# Nanobody substitutions against spore coat protein Z

A loop glutamate, hydrogen-bonded by the nanobody's CDR2, marked this site on spore coat protein Z from Bacillales. The site also took in a stretch of strands and a proline-containing loop. All structures and changes in binding described here were computed, not measured.

Target sequence, possibly a single domain: MLGSRRHDCNDVRPDREGNCEGCACSILRNAERGDMFLLLLKGTAEFLALGPGASPQPTEFKFVRFNRETCCATFTFTEQGPPRTLDFIVDCRCICALSPVSD

Starting nanobody: EVQLLESGGGEVQPGGSLRLSCAASGFTFSKYYMSWYRQAPGKQREWVSVISVGGITNYAESVKGRFTISRDNAKNTLYLQMSSLRAEDTAVYYCVRLNMGLDEDPDTPFLYWGQGTLVTVKP

Numbering was sequential along each chain rather than by an antibody scheme. Initially, binder S52 and the backbones of V53 and G54 bonded to that glutamate, target E60. Binder W47, V50, N58 and L98 lay against the target's Q80–P83 loop. Each trial began from the baseline, the best design so far.

## Trial 1: R30, Y58 and P100

Together, S to R at position 30, N to Y at position 58 and M to P at position 100 were predicted to be deleterious. In the binder, S30 (CDR1) had lacked a steady partner, N58 (CDR2) had rested on target Q80, and M100 (CDR3) had grazed the strands. The variant could not be placed reliably, leaving the cause unknown, and was dropped.

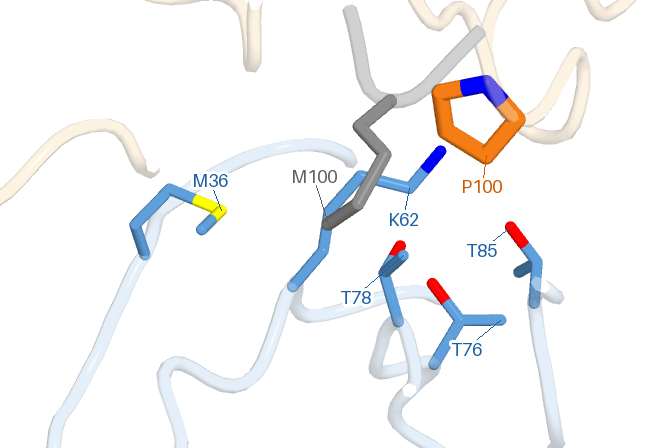
M to P at position 100, overlaid on the earlier pose near target M36, K62 and T78, with the old side chain gray, the new orange and target residues blue. Here and below, any dashes link polar atoms that lie close in one sampled model; the text counts only contacts that most of the models share.

## Trial 2: F33, N56 and S100

With Y to F at position 33, I to N at position 56 and M to S at position 100, predicted binding was stronger. CDR1's F33 still met target T78 without the hydroxyl. CDR2's N56 stayed against target Q57 and added a hydrogen bond to E60, while binder S100 bonded to target K62. The polar contacts may have helped, but no substitution was isolated. All three entered the baseline.

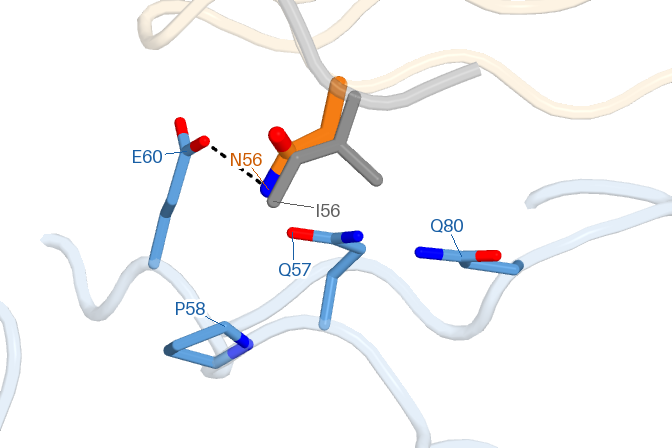
I to N at position 56, beside target Q57, E60 and Q80.

## Trial 3: S54, V56 and D100

Combining G to S at position 54, N to V at position 56 and S to D at position 100 was predicted to be neutral. Binder S54 hydrogen-bonded to target E60, whereas V56 gave up that bond. Binder D100 formed a salt bridge with target K62, as did binder E104 with target R33. Gains and losses may have cancelled, and the baseline stood.

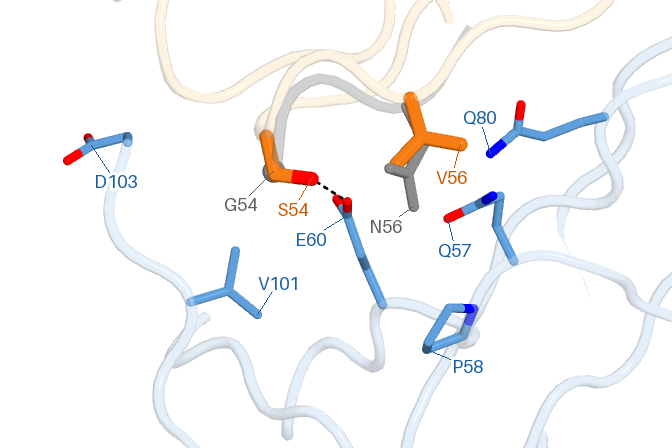
N to V at position 56 and G to S at position 54, near target Q57, E60 and Q80.

## Trial 4: I35

S to I at position 35 was predicted to be severely damaging. This CDR1 serine had only brushed target P83, and the variant gave no trustworthy pose. A larger, branched side chain may have crowded the interface or the nanobody itself. Serine was retained.

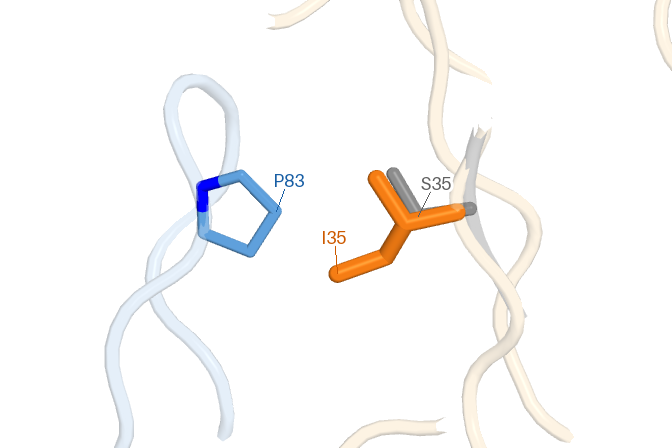
S to I at position 35, overlaid on the earlier pose beside target P83.

## Trial 5: T53 and D100

V to T at position 53 with S to D at position 100 weakened predicted binding. CDR2's T53 added a hydrogen bond to target E60 but left V101, and binder N56 lost its own bond to that glutamate. Binder D100 again paired with target K62. The new polar contacts perhaps failed to repay the cost of shedding water, and neither substitution was kept.

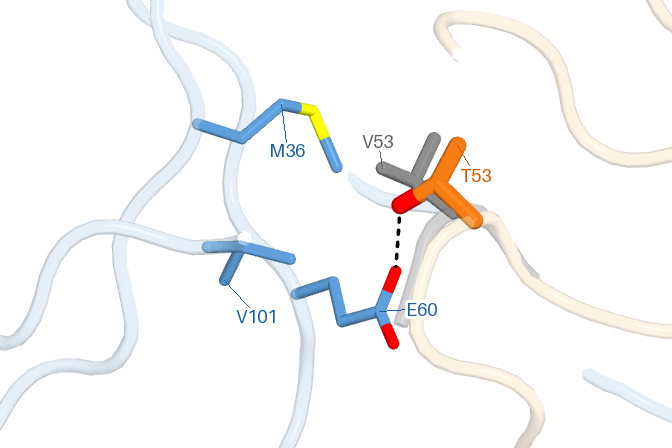
V to T at position 53, among target M36, E60 and V101.

## Trial 6: P102

L to P at position 102 was predicted to be beneficial. This CDR3 leucine had touched target R33, K62 and V64, with a backbone bond to R33. Proline merely skimmed target G34, but neighbouring binder G101 gained a backbone bond to target K62. Because proline restricts the backbone, it may have favored a useful loop shape. It was carried forward.

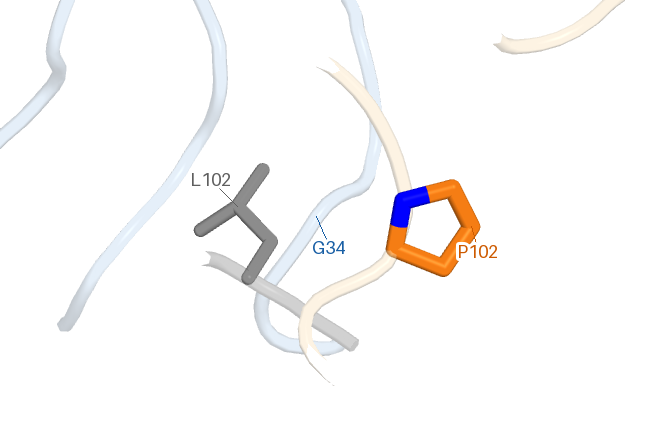
L to P at position 102 near target G34, with the old binder overlaid on the new pose.

## Trial 7: I50

V to I at position 50 strengthened predicted binding and joined the baseline. This CDR2 position kept its contacts with target Q80 and P83, and binder framework residue Y37 now reached that proline too. The extra carbon plausibly filled space against the loop.

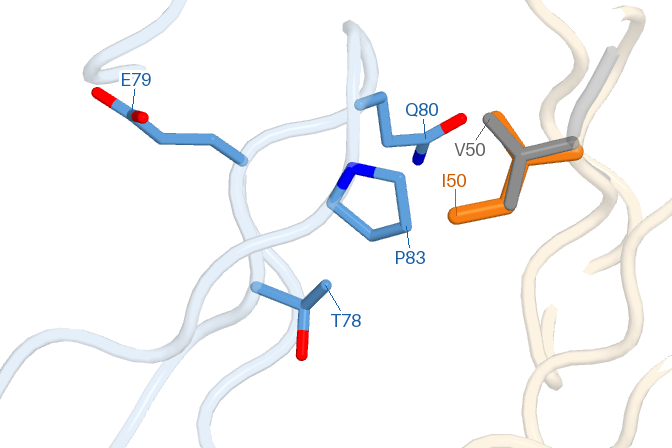
V to I at position 50, beside target Q80 and P83.

## Trial 8: V56 and V98

N to V at position 56 and L to V at position 98 were jointly predicted to be advantageous. Binder V56 exchanged the bond to target E60 for packing and a backbone bond with Q80, while CDR3's V98 remained on target P83. Binder W47, N99 and S100 gained hydrogen bonds to target G81, T85 and T76, respectively, all involving backbone. These may have outweighed a lost salt bridge between binder D103 and target R33. Both substitutions were adopted, their separate contributions unknown.

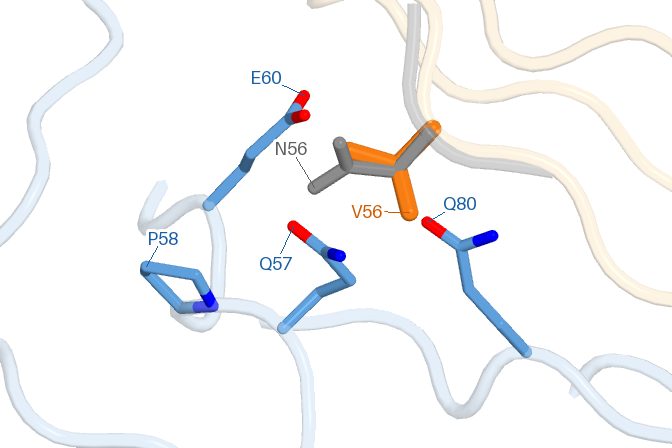
N to V at position 56, near target Q57, E60 and Q80.

## Trial 9: L50, G52 and T53

After I to L at position 50, S to G at position 52 and V to T at position 53, predicted binding was far weaker. In CDR2, L50 lost target Q80, G52 lost the hydrogen bond to target E60, and T53 bonded to that glutamate but left target M36 and V101. Any of these losses could have mattered, and the baseline was unchanged.

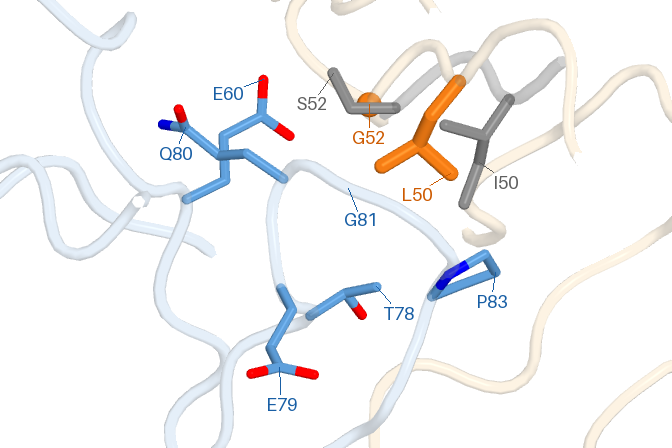
I to L at position 50 and S to G at position 52, near target E60, Q80 and P83.

## Trial 10: W102

P to W at position 102 was predicted to be deleterious. By now the binder's proline sat against target V64 and T76. Tryptophan instead met target G34 and K62 and, like the earlier leucine, made a backbone bond to R33. Binder N99 lost its bond to target T85. Loop shape again seemed more important than bulk, and proline stayed.

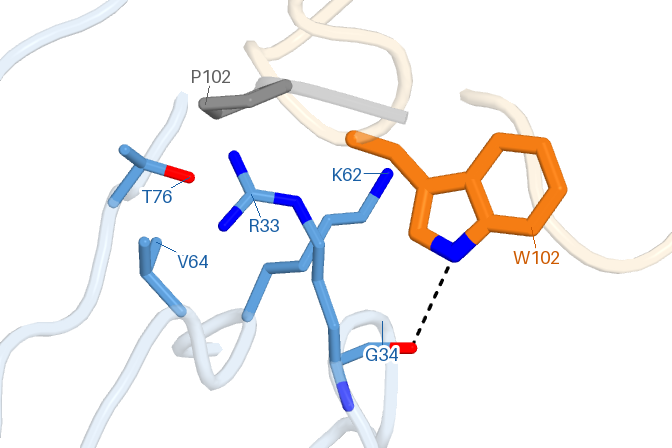
P to W at position 102, among target R33, G34, K62, V64 and T76.

## Trial 11: E50, R52 and F58

I to E at position 50, S to R at position 52 and N to F at position 58 were together predicted to be highly damaging. Binder I50 and N58 had engaged target Q80, and binder S52 had bonded to target E60. No dependable pose emerged, so misplaced charge and crowding remained only possible explanations. The set was discarded.

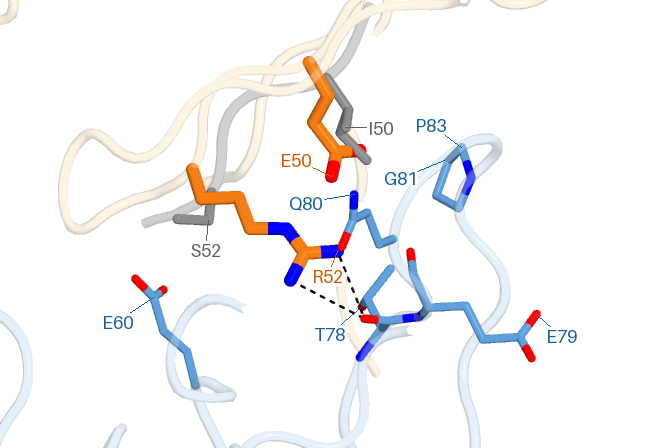
S to R at position 52 and I to E at position 50, with target E60, Q80 and P83.

## Trial 12: D100

Alone, S to D at position 100 gave weaker predicted binding. The aspartate formed a salt bridge with target K62 and a hydrogen bond to T78, but CDR3's backbone bonds to target T76 and T85 disappeared. Charge pairing apparently offered too little here, consistent with neither earlier D100 combination improving on its baseline. Serine remained.

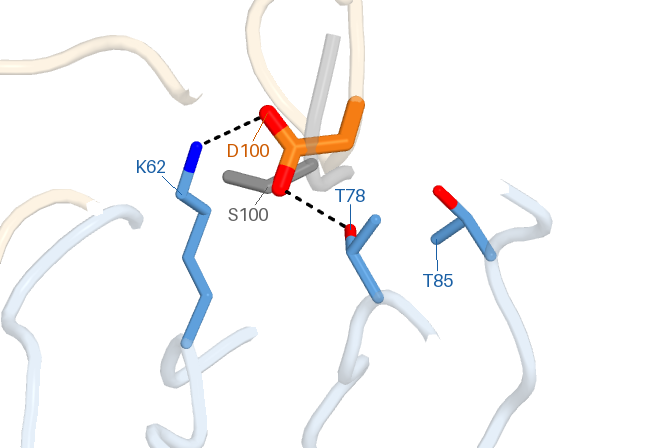
S to D at position 100, beside target K62, T78 and T85.

## Trial 13: Y54

G to Y at position 54 was predicted to be strongly deleterious and was not kept. The ring lay against target E60 and V101, but glycine's backbone bond to E60 was gone. This part of CDR2 probably accommodated a large side chain poorly.

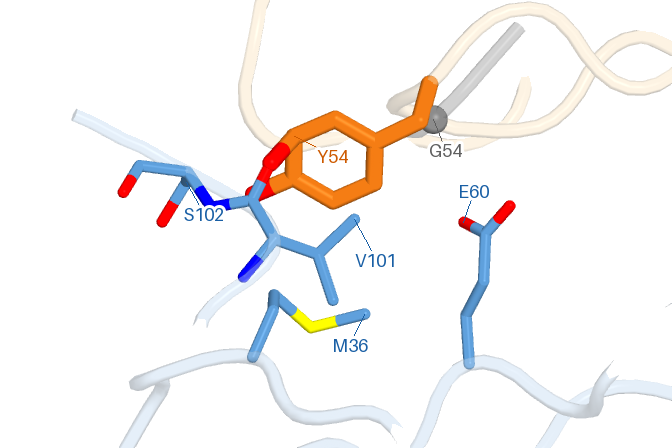
G to Y at position 54, near target M36, E60 and V101.

## Trial 14: S99

N to S at position 99 was predicted to be tolerated, with essentially no change. Either CDR3 residue bonded to target T85 through its backbone, which may explain why the side chain mattered little. The baseline kept asparagine.

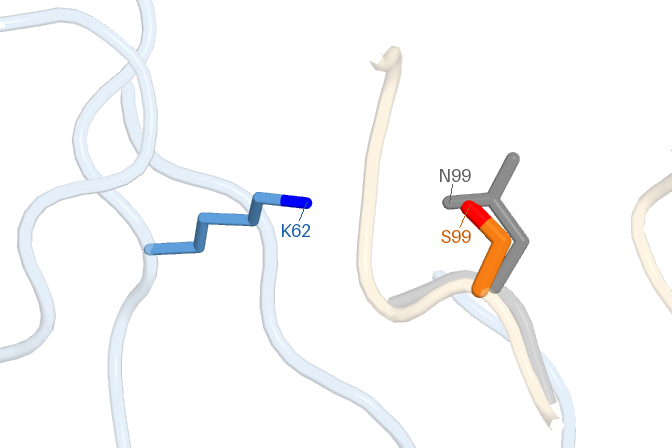
N to S at position 99, with target K62.

## Trial 15: S57, S99 and L100

T to S at position 57, N to S at position 99 and S to L at position 100 were collectively predicted to be beneficial, and all were adopted. CDR2's S57 only grazed target Q80, as threonine had, and binder S99 kept the bond to target T85. Binder L100 preserved the backbone bond to target T76 while settling against M36 and T78, and binder G101 also bonded to target T76. Since S99 alone had been neutral, leucine's nonpolar packing was a plausible contributor, though it was never isolated.

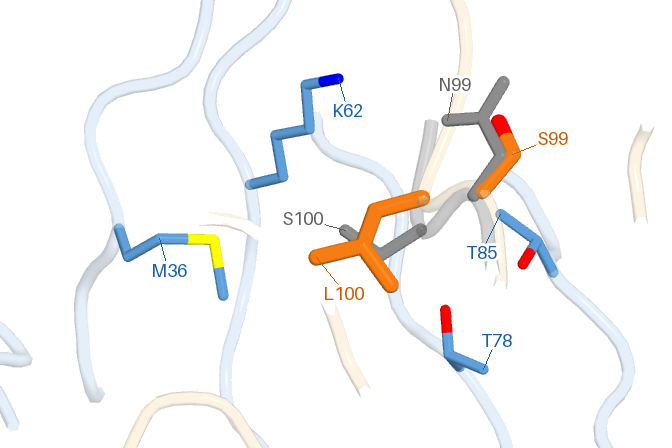
S to L at position 100 and N to S at position 99, near target M36, T78 and T85.

## Trial 16: W54 and Y110

G to W at position 54 with F to Y at position 110 made predicted binding much weaker. Binder W54 contacted target L38, E60 and V101 and kept its backbone bond. CDR3's Y110 replaced packing against target P83 and R84 with hydrogen bonds to the target backbone there. Bulk at position 54 was again suspect, although the lost packing could also have contributed. Neither was retained.

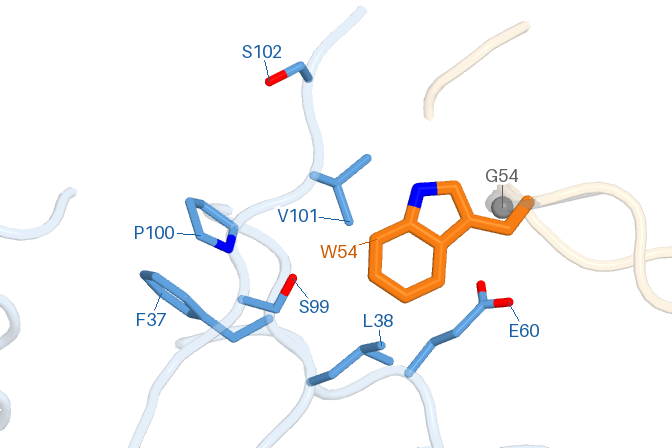
G to W at position 54, among target L38, E60 and V101.

## The resulting design

The best design came from trial 15, with predicted binding far stronger than at the start and a confidently modelled interface. It carried the new residues F33, I50, V56, S57, V98, S99, L100 and P102.

Final nanobody: EVQLLESGGGEVQPGGSLRLSCAASGFTFSKYFMSWYRQAPGKQREWVSIISVGGVSNYAESVKGRFTISRDNAKNTLYLQMSSLRAEDTAVYYCVRVSLGPDEDPDTPFLYWGQGTLVTVKP

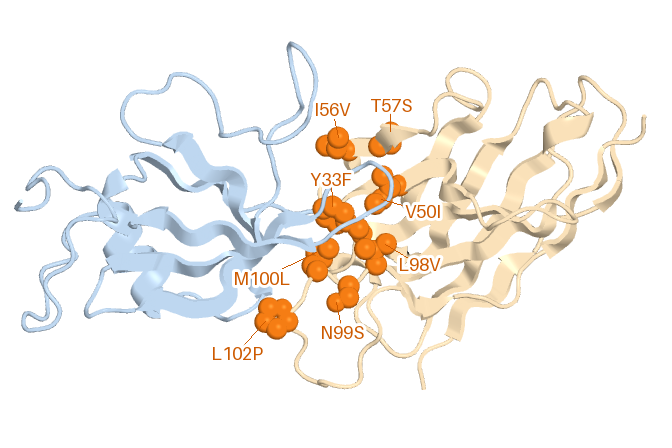
The whole final complex, with the target pale blue, the binder pale orange and side chains that differ from the start as orange spheres.

## What the target wanted

Around target E60, the predictions favored a compact CDR2: a hydrogen-bonding serine at 52, nonpolar valine at 53 and glycine at 54. Against the target's Q80–P83 loop they favored aromatic and aliphatic binder residues (F33, Y37, W47, I50, V98 and F110), with hydrogen bonds from N58 and the V56 backbone. Along the target's strands, they favored CDR3 backbone bonds to T76 and T85, with binder leucine at 100 and proline at 102. Of the adopted substitutions, only I50 and P102 were predicted to help on their own.

The predictions disfavored large aromatics at binder position 54, isoleucine at 35, tryptophan at 102, and combinations replacing both I50 and S52. They also disfavored aspartate at 100, despite its salt bridge to target K62.